A loop tryptophan stood out in this site on the DUF1905 domain-containing protein from Alphaproteobacteria, because two helices of the starting 70-residue minibinder gathered around it. All structures and effects on binding described here were computed, and none was measured.

Target sequence: MSGESTVLFQFEAEVIHWRGPSPYFFAPIPEPHGEEIKKVAKFATYGWGVIPVEATIDGFMFGTSLFPKDGSYLLPLKDDVRRKCNLTAGDSISASIAIHLRGR

Starting binder: QPPPRLSEAQYRDLLRRVRRIDPAIADEVRRRAPEPELRRVRRALGAYAGQLTGRMDDSDFAAFMAVFLQ

Predicted complex (target, then binder):
Amino acid sequence: MSGESTVLFQFEAEVIHWRGPSPYFFAPIPEPHGEEIKKVAKFATYGWGVIPVEATIDGFMFGTSLFPKDGSYLLPLKDDVRRKCNLTAGDSISASIAIHLRGR
Amino acid sequence: QPPPRLSEAQYRDLLRRVRRIDPAIADEVRRRAPEPELRRVRRALGAYAGQLTGRMDDSDFAAFMAVFLQ
């Protein structure tokens, strides 16, 4: 590898509404992508196990971070993303994510 | 099995982030969860979620959500 790398993942997921103390919307990343992401996480994470990504849904690109959950990851869906892509809980999405790996 | 815990480093980082937003909330979270037992930390932090989340930058929000998503 020539120093810096980007790893790409494409997946389909169903939007969920997480009811925690601060409710939020996520797209759970299915296996085997969770295991693949976990293998590279140490080269991309900035703490708490979260991984910065560039995501694309319906041609709309946005920056965010993946959150570890139940052995895989959740892709958070900010308000502007959900409005632009007309998303609500129960909807199916096709998403791509890019993870930039540091050479360290 | 012992109850799940945040590491000492994680709990110290969490409280530092909360204190930057509101020192009184950080003191109250520490009072309600003197040890970093995950269930107590979630309960204490969750009581202030509405006052905290709107004042968080992206990094603070990621740490906050990671507490509840484990």
């Amino acid at each position: 590898m020539s120093g810096e790398s980007t790893v790409l993942f494409q997946f389909e997921a169903e939007v969920i509404h997480w009811r925690g103390p601060s409710p939020y919307f996520f797209a759970p990343i299915p296996e085997p992508h969770g295991e693949e992401i976990k293998k590279v996480a140490k080269f991309a994470t900035y703490g708490w196990g979260v991984i910065p990504v560039e995501a694309t849904i319906d041609g709309f690109m946005f920056g965010t971070s993946l959150f570890p959950k139940d052995g895989s990851y959740l892709l958070p869906l900010k308000d502007d993303v959900r409005r632009k892509c007309n998303l609500t809980a129960g909807d199916s999405i096709s998403a791509s994510i890019a993870i930039h790996l540091r050479g360290r | 099995q012992p109850p799940p815990r945040l590491s000492e480093a994680q709990y110290r980082d969490l409280l530092r982030r909360v204190r930057r937003i509101d020192p009184a909330i950080a003191d109250e979270v520490r009072r309600r969860a003197p040890e970093p037992e995950l269930r107590r930390v979630r309960r204490a932090l969750g009581a202030y979620a509405g006052q905290l989340t709107g004042r968080m930058d992206d990094s603070d929000f990621a740490a906050f959500m990671a507490v509840f998503l484990q």

That tryptophan, Trp48, met binder Leu6 from a loop, Gln10, Asp13 and Leu14 from helix 1, and Ala63, Ala66 and Val67 from helix 4. Helix 4 also laid Phe61, Met65 and Leu69 across the target's strands, where Trp18, Tyr24, Phe26, Phe67 and Leu74 formed a largely aromatic surface. Each variant was made from, and compared with, the baseline, meaning the best design up to that point.

## Variant 1: L69W

L69W scored below the starting design. The binder's Leu69 had nestled among target Trp18, Phe26, Phe67 and Leu74, with a backbone hydrogen bond to target Lys69. The variant could not be placed reliably, so crowding by the larger indole ring is only a possible explanation.

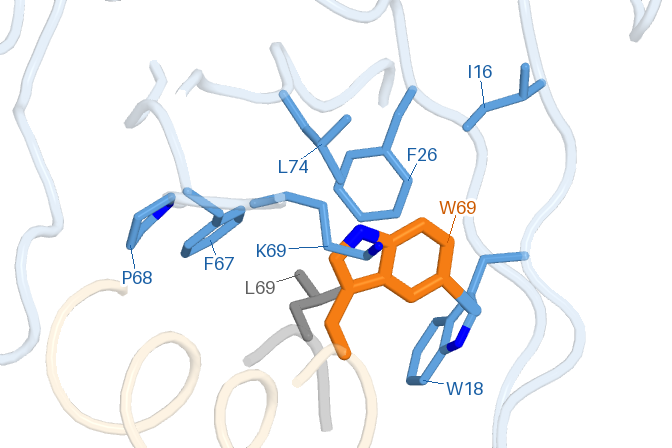
L69W is shown with the old side chain in gray, the new one in orange and target residues, including Trp18, Phe26, Phe67 and Leu74, in blue. The close-ups each come from a single predicted structure, whose polar contacts are dashed; a bond that most other predictions lack is treated as absent in the text.

## Variant 2: A62D

With A62D, the design scored far above the baseline, and the mutation was carried forward. Ala62 in helix 4 had touched target Val50 and Phe67. Aspartate kept both contacts, leaned against target Tyr46, and formed hydrogen bonds with that tyrosine and target Ser65. The gain probably came from satisfying polar groups beside the hydrophobic surface, which a methyl group cannot do.

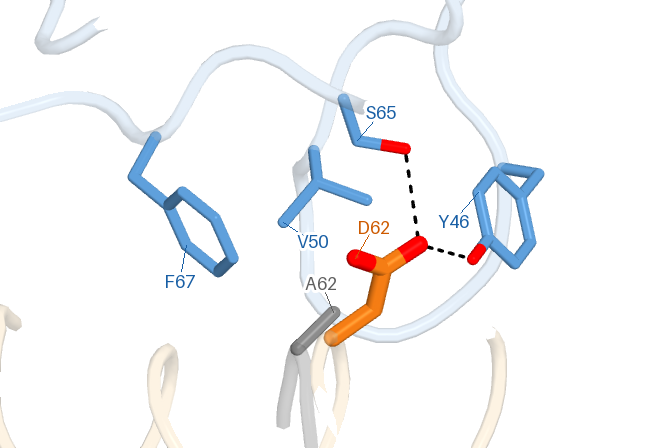
A62D is shown with target Tyr46, Val50, Ser65 and Phe67.

## Variant 3: L69Y

L69Y scored far below the new baseline. The binder adopted a different pose, in which Tyr69 still met target Phe26 and Phe67 but exchanged Trp18 and Leu74 for Tyr24, Pro76 and Lys78. This suggested that the longer, hydroxyl-tipped ring fitted poorly where leucine had sat.

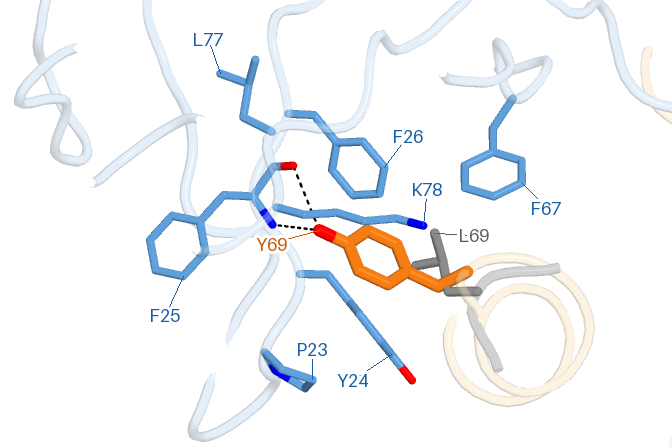
L69Y is shown near target Tyr24, Phe26, Phe67 and Lys78, with the old binder superimposed on the new pose.

## Variant 4: L69N

The L69N variant scored far below the baseline. No dependable pose emerged to replace leucine's packing against target Trp18, Phe26, Phe67 and Leu74. Asparagine is close to leucine in size, so its polar amide was the likely mismatch with these hydrophobic neighbors.

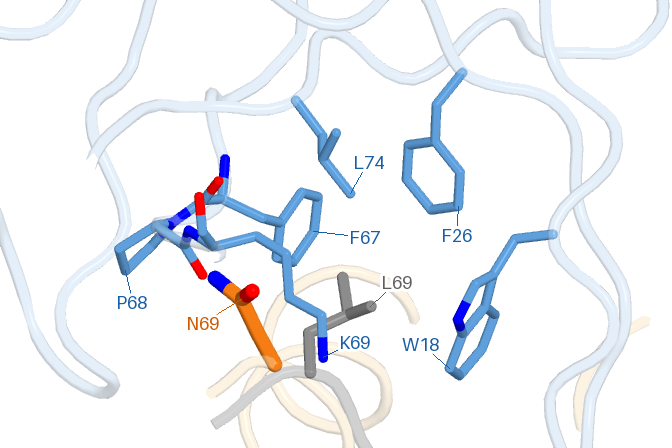
L69N is overlaid on the earlier design's pose, beside target Trp18, Phe26, Phe67 and Leu74.

## Variant 5: F68M

F68M scored above the baseline and was kept alongside A62D. In helix 4, Phe68 had rested on target Trp18 and Pro21, whereas methionine lay along the target loop at Pro21 and Ser22. Nearby, binder Met65 traded target Trp18 for Tyr24. A flexible side chain may have followed the loop better than a rigid ring, though the rearrangement of Met65 could also have contributed.

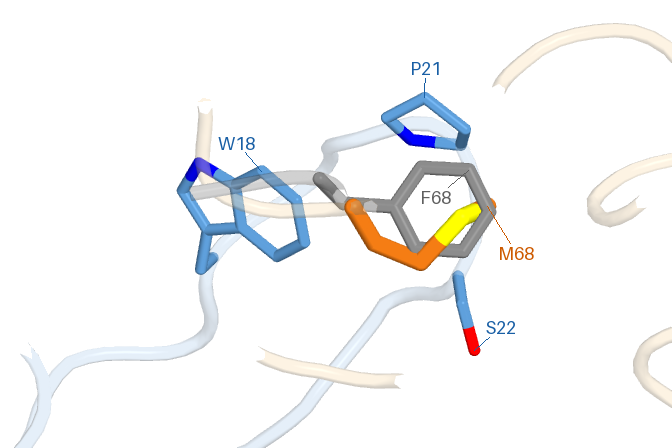
F68M is shown with target Trp18, Pro21 and Ser22.

## Variant 6: D58E

The conservative mutation D58E scored below the baseline. Either acid at this helix 4 position formed a salt bridge with target Lys78. With glutamate, however, binder Phe61 lost touch with that lysine, and binder Ala66 with target Phe67. The extra methylene may have preserved the charge pair at the expense of nearby packing.

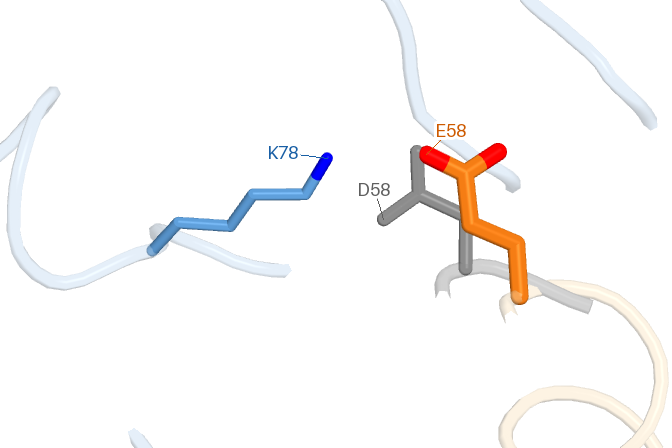
D58E is shown with target Lys78.

## Variant 7: F61W/L69F

Together, F61W/L69F scored far below the baseline. Binder Phe61 had spanned target Tyr24, Phe67 and Lys78, while tryptophan held only Tyr24, adding a hydrogen bond to it. At binder position 69, phenylalanine lost target Phe67 and lay against target Lys69 without the former backbone hydrogen bond. Helix 4 also lost contacts with target Ser22. Both larger residues may have disturbed the fit, and their effects could not be separated.

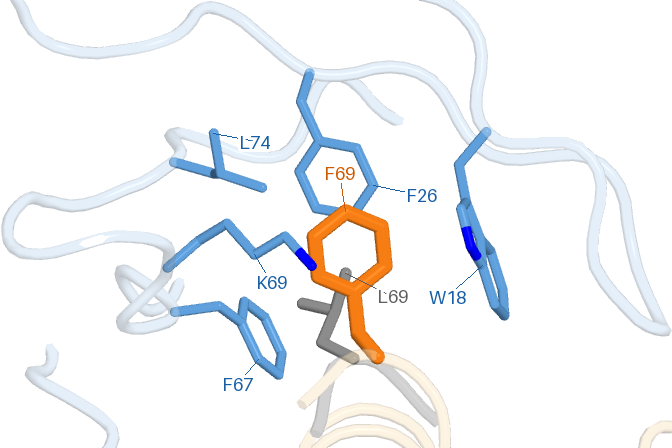
L69F is shown with target Trp18, Phe26, Phe67, Lys69 and Leu74.

## Variant 8: L14I/M65Q

L14I/M65Q scored far below the baseline. In helix 1, isoleucine maintained leucine's contact with target Trp48. Binder Gln65 gained a hydrogen bond to target Ser22 but kept only Phe67 of methionine's three aromatic partners, and binder Phe61 and Asp62 lost some packing too. An amide on the aromatic surface was a plausible cause, although neither mutation was tested alone.

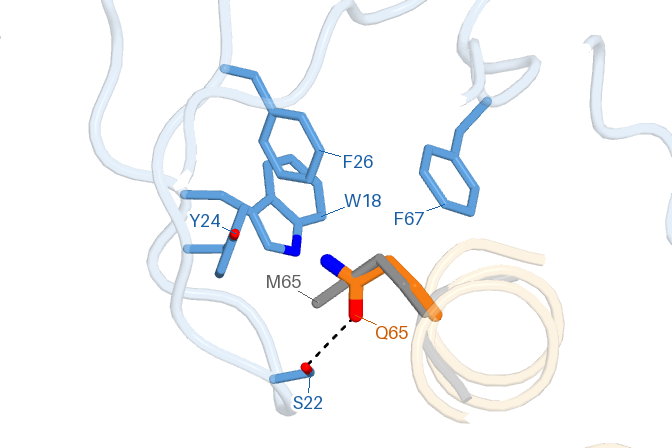
M65Q is shown with target Ser22, Tyr24, Phe26 and Phe67.

## Variant 9: D58Y/M65V

The pair D58Y/M65V scored far below the baseline, and its position on the target was uncertain. Tyrosine removed the charge that had paired with target Lys78. Valine is shorter and less suited to a helix than the methionine that had reached target Tyr24, Phe26 and Phe67. Either change could have been responsible.

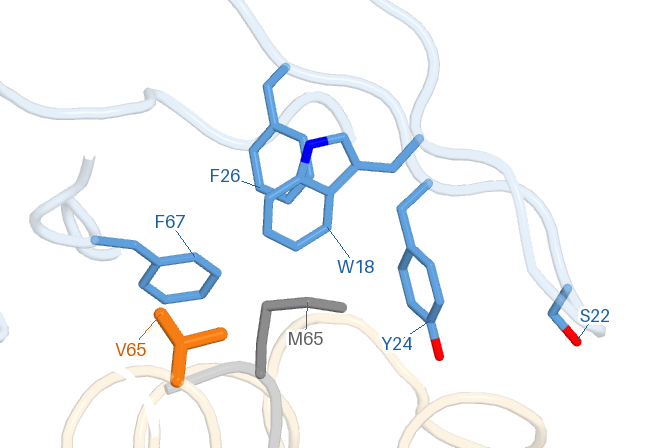
M65V is shown with target Trp18, Tyr24, Phe26 and Phe67.

## Variant 10: L14I/F61Y

With L14I/F61Y, the binder scored far below the baseline. Its Ile14 again retained target Trp48. Its Tyr61 hydrogen-bonded to target Tyr24 but left Phe67 and Lys78, and the salt bridge from binder Asp58 disappeared. The resemblance to Trp61 suggested that a hydrogen bond to Tyr24 was a poor exchange for phenylalanine's packing, though a cost from L14I remained possible.

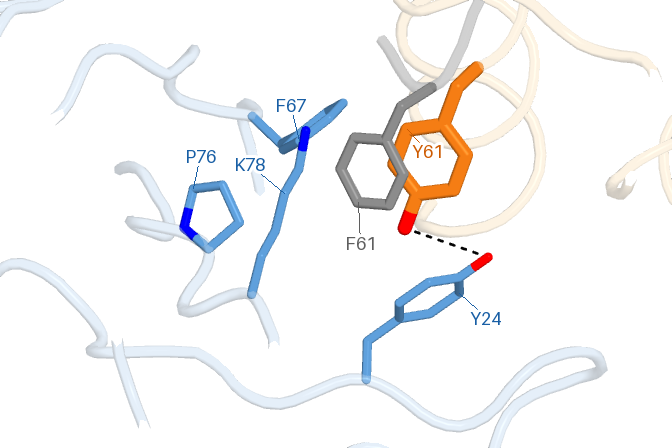
F61Y is shown with target Tyr24, Phe67, Pro76 and Lys78.

## Variant 11: M65W

M65W scored far below the baseline. Methionine had contacted target Tyr24, Phe26 and Phe67, whereas tryptophan met Trp18 and Phe67 in a shifted pose, and binder Phe64 came away from target Ser22. In this background, the bulky ring apparently could not settle without displacing the binder.

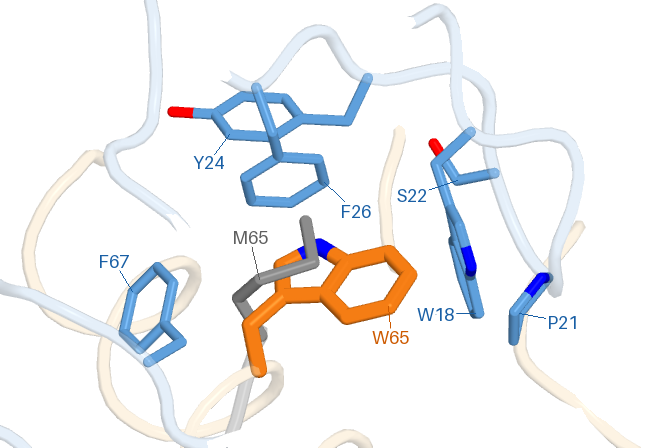
M65W is shown with target Trp18, Ser22, Tyr24, Phe26 and Phe67.

## Variant 12: Q10M

Q10M, in helix 1, scored below the baseline. Glutamine and methionine both lay against target Trp48, so the contacts did not explain the difference.

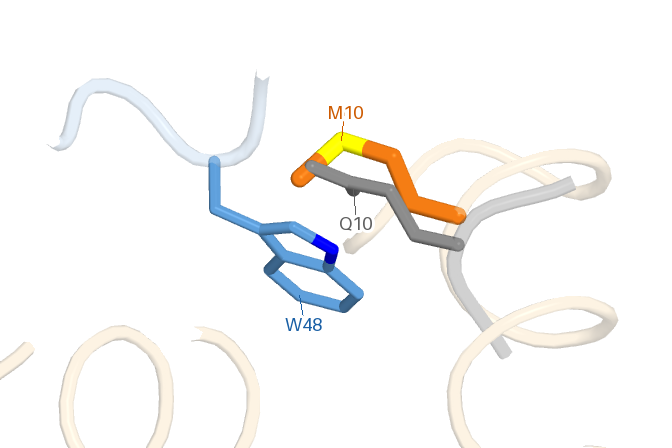
Q10M is shown with target Trp48.

## Variant 13: G46A/M65W

G46A/M65W scored above the baseline, and both mutations were carried forward. In helix 3, Gly46 had made no lasting contact, but alanine reached target Pro21. Binder Trp65 now kept methionine's partners, target Tyr24, Phe26 and Phe67, and added Trp18 and Ser22. Binder Phe61 gained target Pro76, while binder Phe64 and Ala66 lost target Ser22 and Phe67, respectively.

Because M65W alone had scored far below the same baseline, G46A made the difference between the two variants. Alanine may have steadied helix 3 or braced it against the target loop, letting the indole settle. G46A was not tried alone, so tryptophan's own contribution remained unknown.

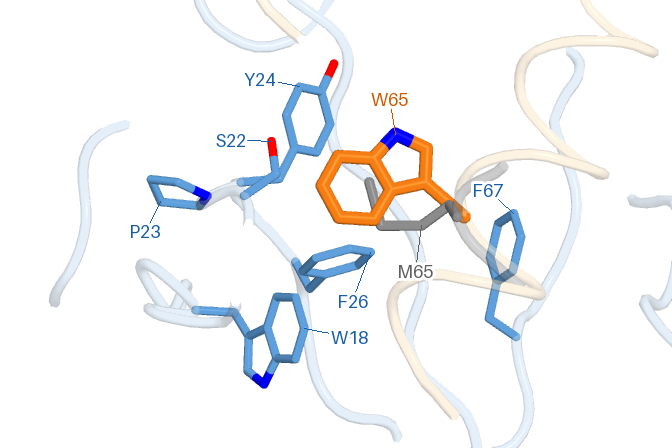
M65W is shown with target Trp18, Ser22, Pro23, Tyr24, Phe26 and Phe67.

## Variant 14: F61A

Against the updated baseline, F61A scored far below. The binder's phenyl ring had touched target Tyr24, Phe67, Pro76 and Lys78, and alanine held none of them. The pose moved, with binder Trp65 losing target Phe26 and binder Met68 losing target Ser22. Phe61 therefore appeared to help position the rest of helix 4.

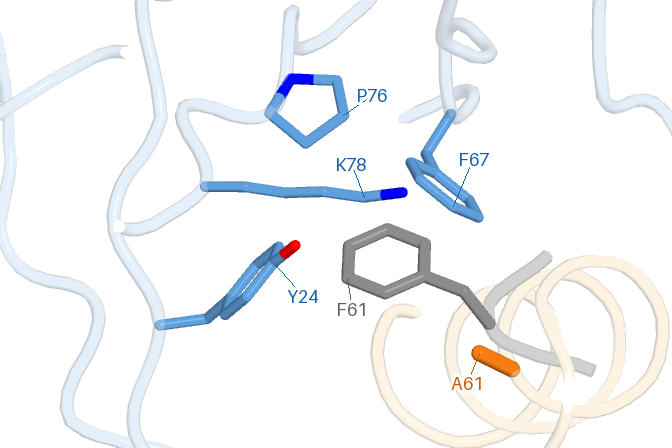
F61A is shown with target Tyr24, Phe67, Pro76 and Lys78.

## Variant 15: L14P/F61Y

L14P/F61Y scored far below the baseline and yielded no trustworthy model of the complex. Proline may have disrupted helix 1 where leucine had met target Trp48, while tyrosine added a hydroxyl to the ring that had lain against target Tyr24, Phe67, Pro76 and Lys78. The loss could not be assigned to either mutation.

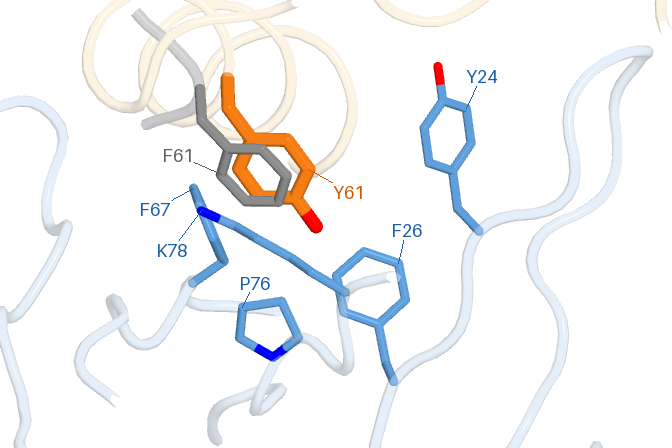
F61Y is shown with target Tyr24, Phe26, Phe67, Pro76 and Lys78.

## Variant 16: W65M/M68F

W65M/M68F, which restored two starting residues, scored far below the baseline. In a shifted pose, binder Met65 kept target Trp18, Tyr24 and Phe26 but lost Ser22 and Phe67. Binder Phe68 left the target's Pro21 and Ser22 for Phe67, and binder Phe61 lost three of its partners, target Phe67, Pro76 and Lys78. With Ala46 present, the predictions thus preferred Trp65 and Met68 as a pair, without showing which mattered more.

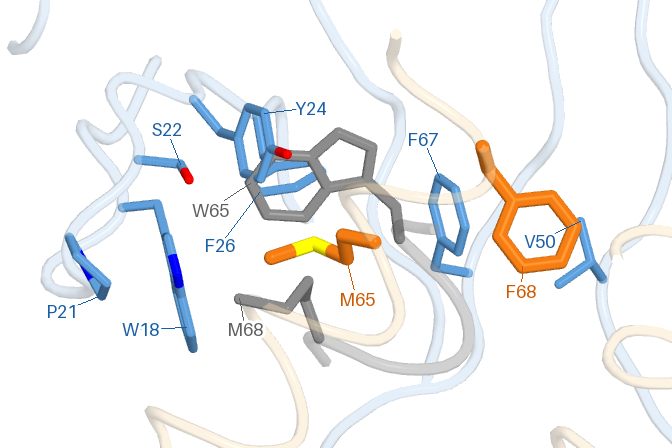
W65M/M68F is shown with target Trp18, Pro21, Ser22, Tyr24, Phe26 and Phe67.

## Variant 17: F61E

The F61E variant scored far below the baseline. Glutamate formed a salt bridge with target Lys78 but gave up the ring's packing against target Tyr24, Phe67 and Pro76, and binder Met68 lost target Ser22. The new charge pair seemingly could not compensate for the missing hydrophobic contact.

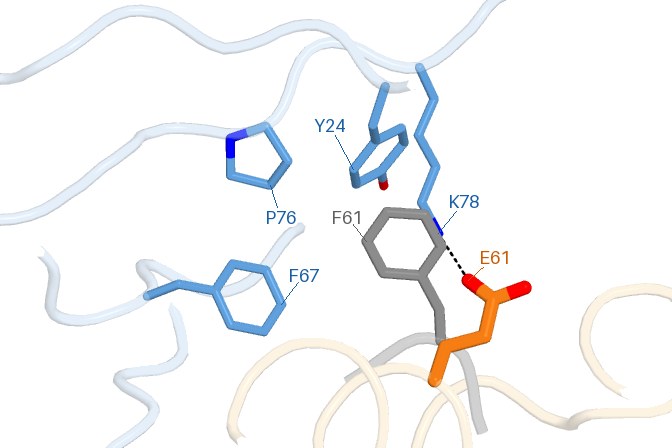
F61E is shown with target Tyr24, Phe67, Pro76 and Lys78.

## The resulting design

The best design was variant 13, which carried G46A/A62D/M65W/F68M relative to the start. It scored far above the starting binder, and its interface was predicted with confidence.

Final binder: QPPPRLSEAQYRDLLRRVRRIDPAIADEVRRRAPEPELRRVRRALAAYAGQLTGRMDDSDFDAFWAVMLQ

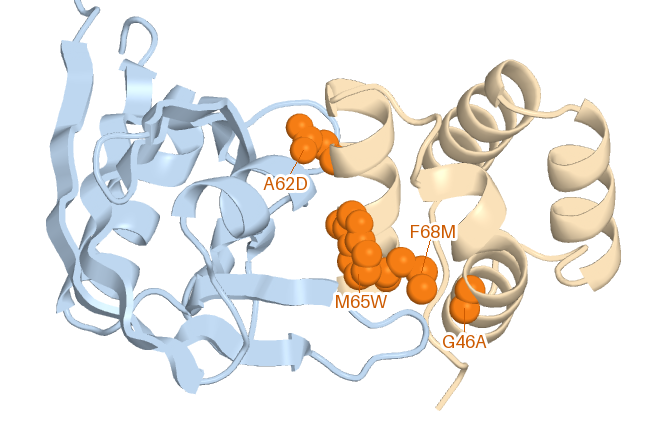
The whole final complex is shown with the target in pale blue, the binder in pale orange and the side chains that differ from the start as orange spheres.

## What this target wants from a binder

The predictions favored a helix that covered the target's aromatic strands with closely fitted hydrophobic side chains. Binder position 61 did best as phenylalanine, against target Tyr24, Phe67, Pro76 and Lys78, and position 69 as leucine, among target Trp18, Phe26, Phe67 and Leu74. Between them, position 65 accommodated methionine, or tryptophan when binder Ala46 was present. That alanine and a flexible Met68 met the target loop at Pro21.

Polar residues were favored at the margins, with binder Asp62 hydrogen-bonding to target Tyr46 and Ser65, and binder Asp58, in preference to glutamate, pairing with target Lys78. Target Trp48 remained surrounded by binder Leu6, Gln10, Leu14, Ala63, Ala66 and Val67, with a hydrogen bond from Asp13, although this region was only lightly explored.

The predictions argued against replacing binder Phe61 or Leu69 and against enlarging position 65 alone. Less certainly, since they came with other mutations, glutamine or valine at binder position 65 and isoleucine or proline at position 14 were also disfavored. New hydrogen bonds or salt bridges accompanied better predicted binding only where the existing hydrophobic packing survived.